# Variants of a minibinder against a Bacteroides DUF6984 protein

The target is a DUF6984 domain-containing protein from Bacteroides, possibly a single domain of it.

Target sequence: MRHPTALEIQLLEELICRSHNTFPLNWKSNLLVSDLSDGGMGSLALHPHGIDDYKEHHWGSQASDCLFDDIDGITVVASLYLDEKGELYELDIWKTNWNPLIDIPITYRDV

Starting design, a 94-residue minibinder: SEKKRQEKKQKFRTKFKILLADNYGDVDTIVGSVQKEAEFRFGLEGNPKFDAAVKVFNDKLTELLNAGTLTEETGVKAFDEFFEKAIDIYEAQQ

A model of the two together, with the target as the first chain:
């Protein structure tokens, strides 16, 4: 587990905003992340309580998504998944050609 | 549950539509990306039944393309058939 980068936090803030879900004000301060084995596209397991309990969580729903273009012009879909309790579960990064993500931009658009 | 299955199917379908729009005419790229997504999400790497389902899907899209009848609607119909096979294989592994 590690701290999320500033750009990962910014993307998560955008996805939370799009979701219209309410999360604790301190969600950023307690959040740790783990890289998922997706070939470097940037998908993350989310640990909103700062403990490694990912195996005890189950996918519940998609809260939101957005599109952006990577620096190489390839379309990327970012999706925020919640567990069955409605807590942060996964940031899914899907780059359409499955190559590694180069960078997360500061602007996003609708899927 | 059935609701979760349909939500996953809808998400995969949305990804397929993006692939079809971005890569029209390049069936290998479209199917290859869908294949990798299913392998990642369902753990189907190296499964012979899944590999056969991928080939059937590729052949179907190629047939539609060559006949000039590959559209979002016909492509999604072929995708839905593929997805049902993939999820059935996944559930059989438990």
């Amino acid at each position: 587990m590690r701290h999320p980068t500033a750009l990962e936090i910014q993307l998560l803030e955008e996805l939370i905003c799009r979701s219209h879900n309410t999360f604790p004000l301190n969600w950023k301060s307690n959040l740790l992340v783990s890289d998922l084995s997706d070939g470097g596209m940037g998908s993350l397991a989310l640990h909103p309580h700062g403990i490694d309990d990912y195996k005890e969580h189950h996918w519940g729903s998609q809260a939101s998504d957005c599109l952006f273009d990577d620096i190489d012009g390839i379309t990327v879909v970012a999706s925020l998944y919640l567990d069955e309790k409605g807590e942060l579960y996964e940031l899914d990064i899907w780059k359409t050609n499955w190559n590694p993500l180069i960078d997360i931009p500061i602007t996003y658009r609708d899927v | 549950s059935e609701k979760k299955r349909q939500e996953k199917k809808q998400k995969f379908r949305t990804k397929f539509k993006i692939l079809l729009a971005d890569n029209y005419g390049d069936v290998d790229t479209i199917v290859g990306s869908v294949q990798k997504e299913a392998e990642f999400r369902f753990g189907l790497e190296g499964n012979p039944k899944f590999d056969a389902a991928v080939k059937v899907f590729n052949d179907k899209l190629t047939e539609l393309l060559n006949a000039g009848t590959l559209t979002e609607e016909t492509g999604v119909k072929a995708f839905d058939e593929f997805f049902e096979k993939a999820i059935d294989i996944y559930e059989a592994q438990q």

All structures and binding effects here are computed predictions, not laboratory measurements.

The binder rests two helices against the target's strands and loops. Along helix 1, Lys4 and Glu7 touch target Trp59, Lys11 meets target Gln62, Asp65 and Ser79, and Lys15, Ile18 and Leu19 gather around target Trp94. On helix 2, Ser33, Lys36, Glu37 and Phe40 contact target Trp98, while Arg41 pairs with target Glu90 and Asp92. Each variant is built on the best design so far, called the template.

## 1. Isoleucine 18 to leucine

On a quick computational pass, this mutation seems to hurt binding badly. Binder Ile18 lies against target Trp94, but the variant has no reliable placement to compare. The side chains are equal in size, so branching may matter. The template stays.

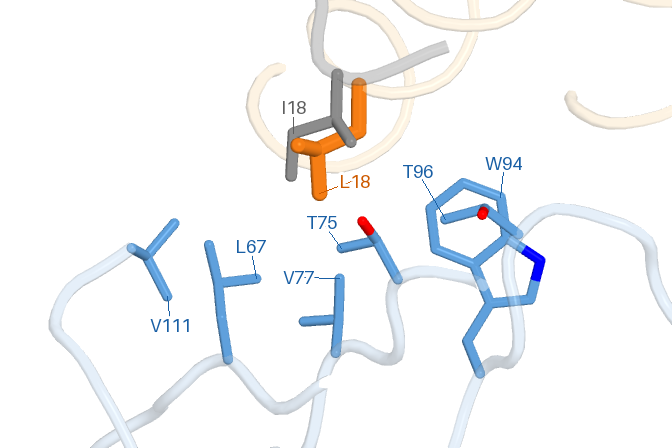
Isoleucine 18 to leucine near target Val77 and Trp94, with the old side chain gray, the new one orange and target residues blue. Only one of the repeated predictions is pictured each time, with dashes for its possible hydrogen bonds; the text counts only contacts that most of the models share.

## 2. Leucine 19 to tyrosine

Per the model, tyrosine probably impairs recognition severely. Binder Leu19 sits against target Trp94 and Thr96, where a bulky ring may not fit, although the variant's position is too uncertain to confirm that. Leucine stays.

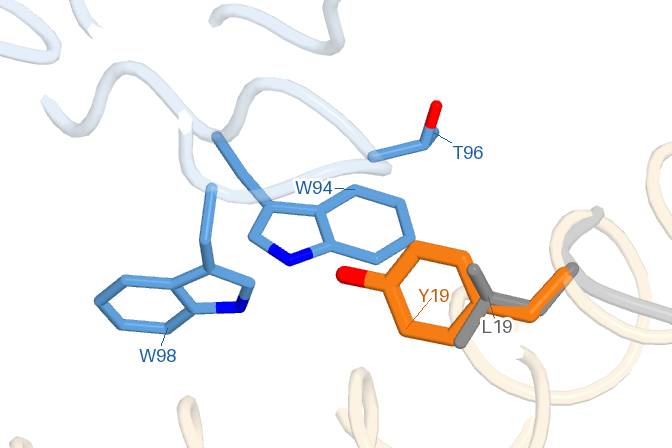
Leucine 19 to tyrosine, overlaid on the template's pose, near target Trp94, Thr96 and Trp98.

## 3. Valine 56 to proline

This variant looks like a worse predicted binder than the template. Neither residue steadily touches the target from helix 3, yet binder Lys4 loses its packing and salt bridge with target Glu84. Proline lacks a backbone hydrogen-bond donor and may distort the supporting helix. Valine stays.

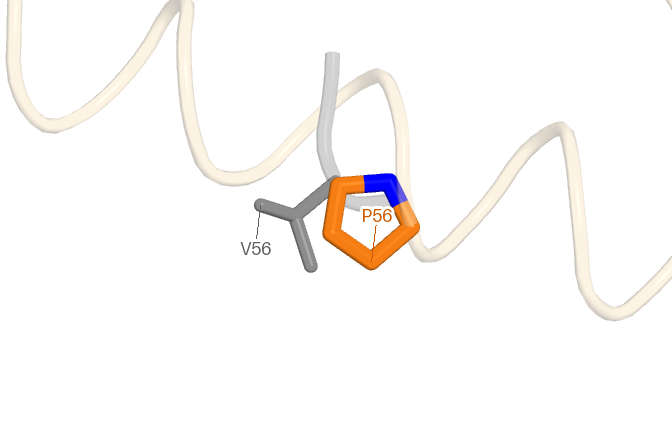
Valine 56 to proline, with no target residue close enough to draw.

## 4. Lysine 11 to isoleucine

Carrying this mutation, the modelled complex appears far more stable. Binder Lys11 hydrogen-bonds to target Gln62 and Ser79 and pairs with target Asp65. Isoleucine gives up those bonds and nestles against target Trp59 and Gln62, while binder Glu7 gains contact with target Ser61. This partly aromatic patch may prefer a nonpolar group to a charge that must shed water. The variant becomes the template.

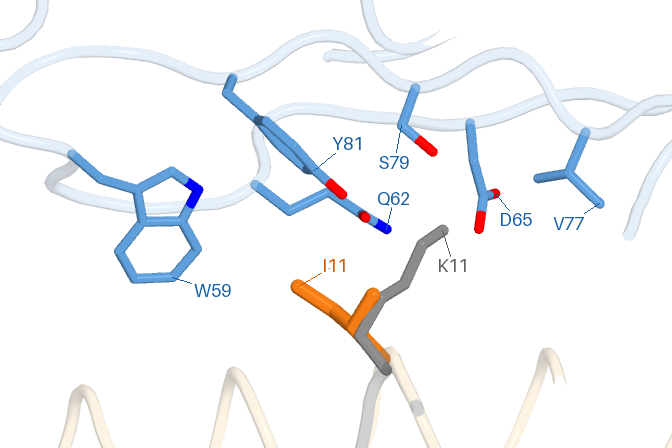
Lysine 11 to isoleucine near target Trp59, Gln62, Asp65 and Ser79.

## 5. Leucine 19 to glutamate

At a glance, glutamate seems to hurt predicted binding greatly. It keeps leucine's contact with target Trp94 but not Thr96, and binder Ser33 loses its hydrogen bond to that threonine's backbone. A carboxylate is probably costly to bury beside the tryptophan. The template stays.

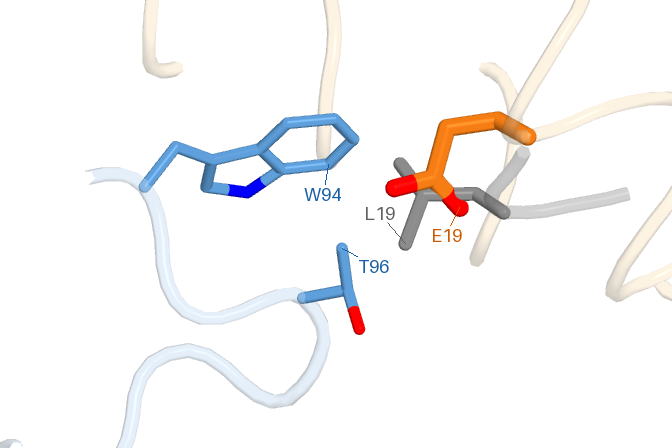
Leucine 19 to glutamate beside target Trp94 and Thr96.

## 6. Asparagine 23 to phenylalanine

Per the model, this mutation probably leaves recognition intact. Binder Asn23, in a loop, has no steady target partner, whereas phenylalanine leans on target Thr96. The added contact brings no clear benefit, and the mutation is not kept.

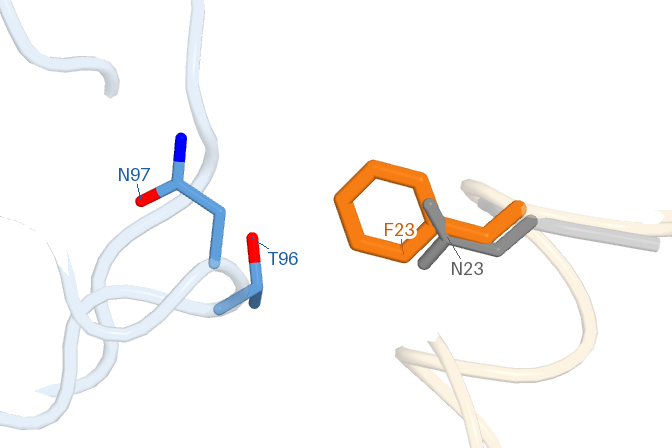
Asparagine 23 to phenylalanine beside target Thr96 and Asn97.

## 7. Lysine 4 to leucine and glutamate 37 to phenylalanine

This variant looks like a much worse binder in the prediction. Binder Leu4 still touches target Trp59, but loses lysine's hydrogen bond to that backbone and its salt bridge with target Glu84. Binder Phe37 keeps contact with target Trp98 and removes a like charge near target Asp92. Binder Leu19 and Ser33 both let go of target Thr96. The lost polar bonds may matter, but neither mutation is isolated, and neither is kept.

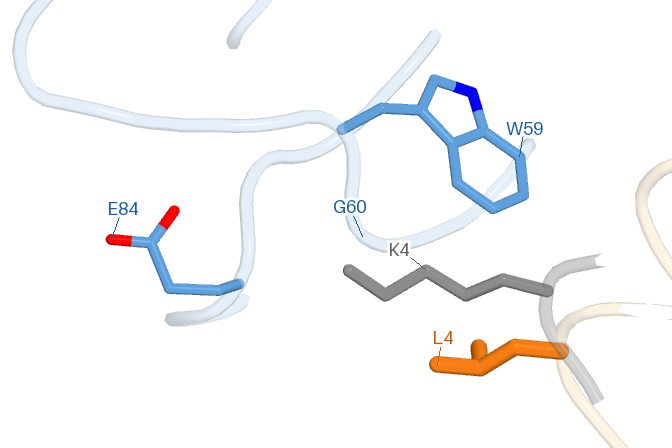
Lysine 4 to leucine near target Trp59, Gly60 and Glu84.

## 8. Serine 33 to lysine

With lysine here on helix 2, the computed complex appears far less stable. The hydrogen bond to the backbone of target Thr96 survives, but binder Leu19 parts from that residue and binder Asp22 loses its bond to target Thr75. The longer side chain may push its neighbours out of place. Serine stays.

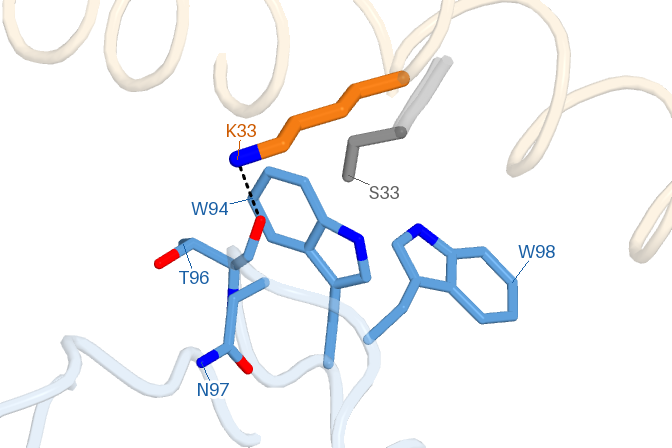
Serine 33 to lysine near target Trp94, Thr96 and Trp98.

## 9. Glutamate 7 to aspartate

A quick pass suggests no change in predicted binding. The shorter acid still reaches target Trp59, but loses contact with target Ser61 and a hydrogen bond to the backbone of target Gln62. Those contacts seem dispensable. The template stays.

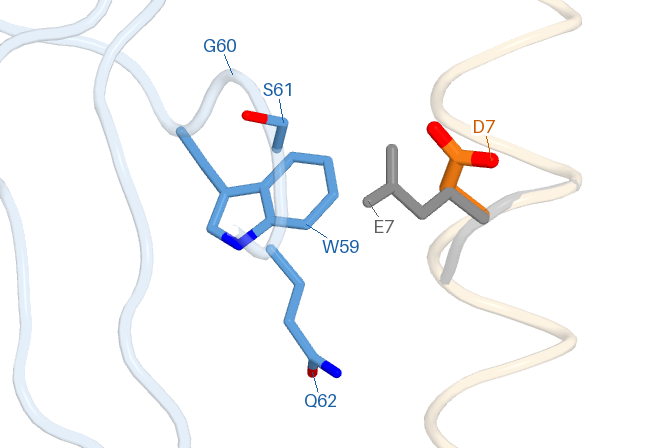
Glutamate 7 to aspartate near target Trp59, Ser61 and Gln62.

## 10. Lysine 8 to alanine

According to the model, alanine probably impairs recognition. Binder Lys8, on helix 1, lies along target Trp59, which alanine only grazes. Lysine's long hydrocarbon stem likely helps cover the ring, and it stays.

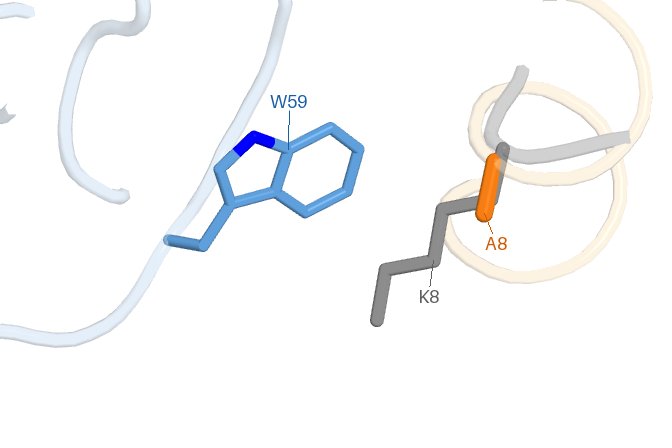
Lysine 8 to alanine beside target Trp59.

## 11. Lysine 15 to arginine and leucine 19 to isoleucine

This variant looks like a weaker predicted binder than the template. Binder Arg15 keeps lysine's contacts with target Asp92 and Trp94 and adds hydrogen bonds to target Ser79 and Tyr81. Binder Ile19 still meets target Trp94 and Thr96. Binder Ser33 gains a bond to target Trp98 but loses one to target Thr96, and binder Asp22 releases target Thr75. The losses may outweigh the gains, though this variant alone cannot assign the cause. The template stays.

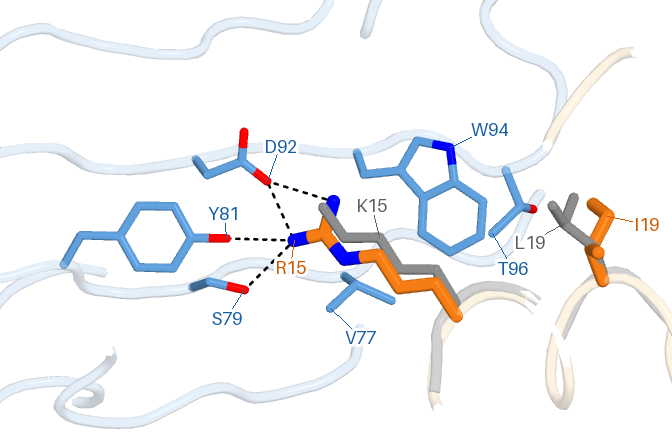
Lysine 15 to arginine and leucine 19 to isoleucine near target Ser79, Tyr81, Asp92, Trp94 and Thr96.

## 12. Lysine 15 to phenylalanine and lysine 36 to phenylalanine

Carrying both mutations, the modelled complex appears much less stable and has no dependable arrangement. In the template, Lys15 pairs with target Asp92 and touches target Trp94, while Lys36 rests on target Trp98. Phenylalanine cannot form the salt bridge, a plausible cost, but either mutation could be responsible. Both are dropped.

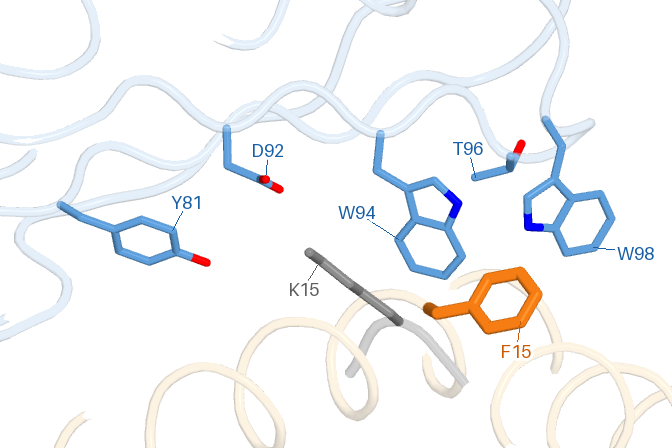
Lysine 15 to phenylalanine near target Tyr81, Asp92 and Trp94.

## 13. Lysine 15 to arginine

On a quick pass, arginine alone seems to help predicted binding. It retains the salt bridge with target Asp92 and the contact with target Trp94, and its broad guanidinium group adds hydrogen bonds to target Ser79 and Tyr81, likely explaining the gain. Binder Ser33 also gains a bond to target Trp98, and binder Glu37 no longer sits close to target Asp92. This becomes the template, and it implicates Ile19 in variant 11's decline.

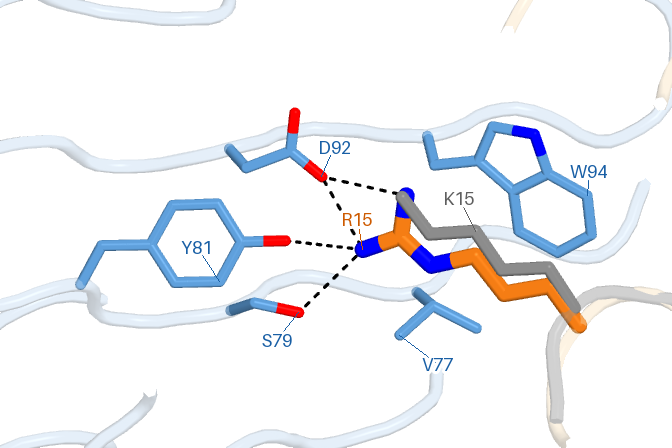
Lysine 15 to arginine near target Ser79, Tyr81, Asp92 and Trp94.

## 14. Leucine 19 to alanine and asparagine 23 to phenylalanine

Per the model, this pair probably leaves recognition unchanged. Binder Ala19 loses target Thr96 and only brushes target Trp94, while binder Phe23 reaches target Thr96 and Asn97. The ring may compensate for the missing leucine, or alanine may simply be tolerated. The template stays.

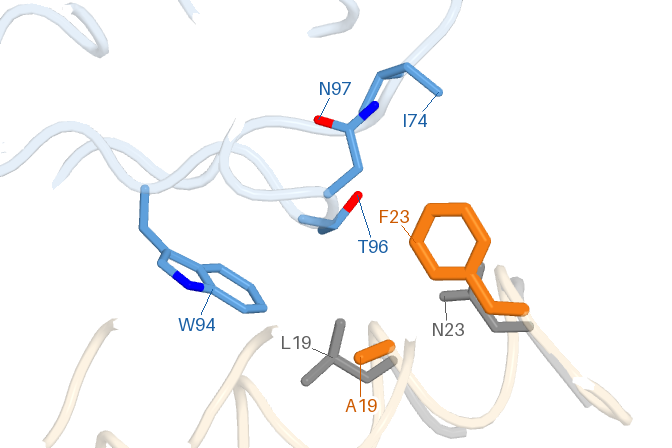
Leucine 19 to alanine and asparagine 23 to phenylalanine near target Trp94, Thr96 and Asn97.

## 15. Arginine 15 to lysine and isoleucine 18 to leucine

This variant looks like a worse binder in the model. Binder Lys15 lacks arginine's bonds to target Ser79 and Tyr81. Binder Leu18 trades packing against target Trp94 for glancing contact with target Leu67, Val77 and Trp94. Variants 1 and 13 suggest that both mutations contribute, and neither is kept.

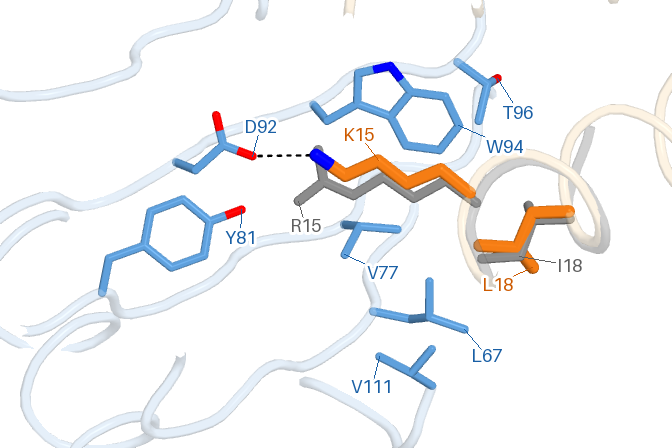
Arginine 15 to lysine and isoleucine 18 to leucine near target Leu67, Val77, Tyr81, Asp92 and Trp94.

## 16. Glutamate 37 to aspartate and isoleucine 87 to tyrosine

With this pair, the predicted complex appears more stable. The template's Glu37 only skims target Trp94 and Trp98, whereas aspartate settles against the latter. Binder Lys4 gains packing with target Glu84 and loses it with target Gly60, and binder Phe40 reaches target Leu36. Binder position 87, on helix 4, has no steady target contact before or after. The shorter acid may seat helix 2 better, but tyrosine could act through the fold. Both are carried forward.

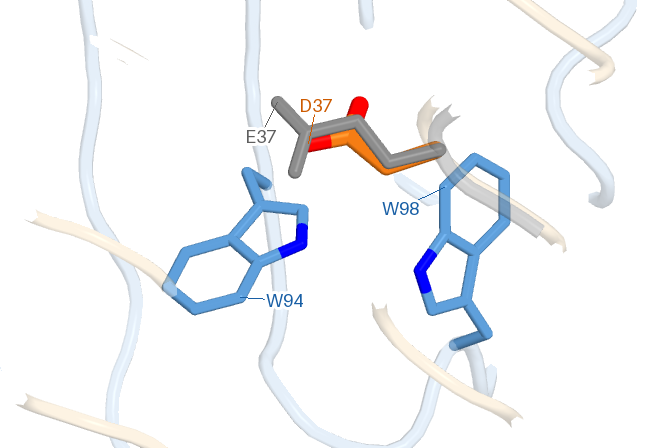
Glutamate 37 to aspartate beside target Trp94 and Trp98.

## The resulting design

Variant 16 is the best overall and is predicted to bind far better than the start, with a confidently modelled interface. It carries Ile11, Arg15, Asp37 and Tyr87.

Final sequence: SEKKRQEKKQIFRTRFKILLADNYGDVDTIVGSVQKDAEFRFGLEGNPKFDAAVKVFNDKLTELLNAGTLTEETGVKAFDEFFEKAYDIYEAQQ

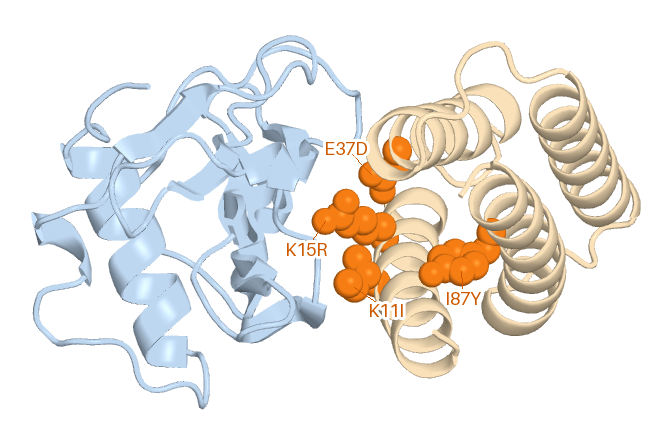
The final complex, with the target pale blue, the binder pale orange and side chains that differ from the start as orange spheres.

## What this target wants

The predictions favor covering target Trp59, Trp94 and Trp98 while satisfying the polar groups nearby. At target Trp59, they favor a nonpolar Ile11 and a long Lys8 on the binder, with Lys4 reaching target Glu84. Either acid serves at binder position 7.

At target Trp94, they favor binder Arg15, which combines a salt bridge with hydrogen bonds, alongside Ile18 and Leu19. At target Trp98, they favor a small binder Ser33 and Asp37, the latter tested only with Tyr87. Binder Asp22, Lys36, Phe40 and Arg41 complete the interface, though none is varied alone.

On the binder, the predictions disfavor leucine at 18, tyrosine, glutamate and probably isoleucine at 19, lysine at 33, alanine at 8 and proline at 56. They also disfavor the paired hydrophobic replacements at 4 and 37 and at 15 and 36, so trading charge for nonpolar surface appears to pay only where the local patch suits it.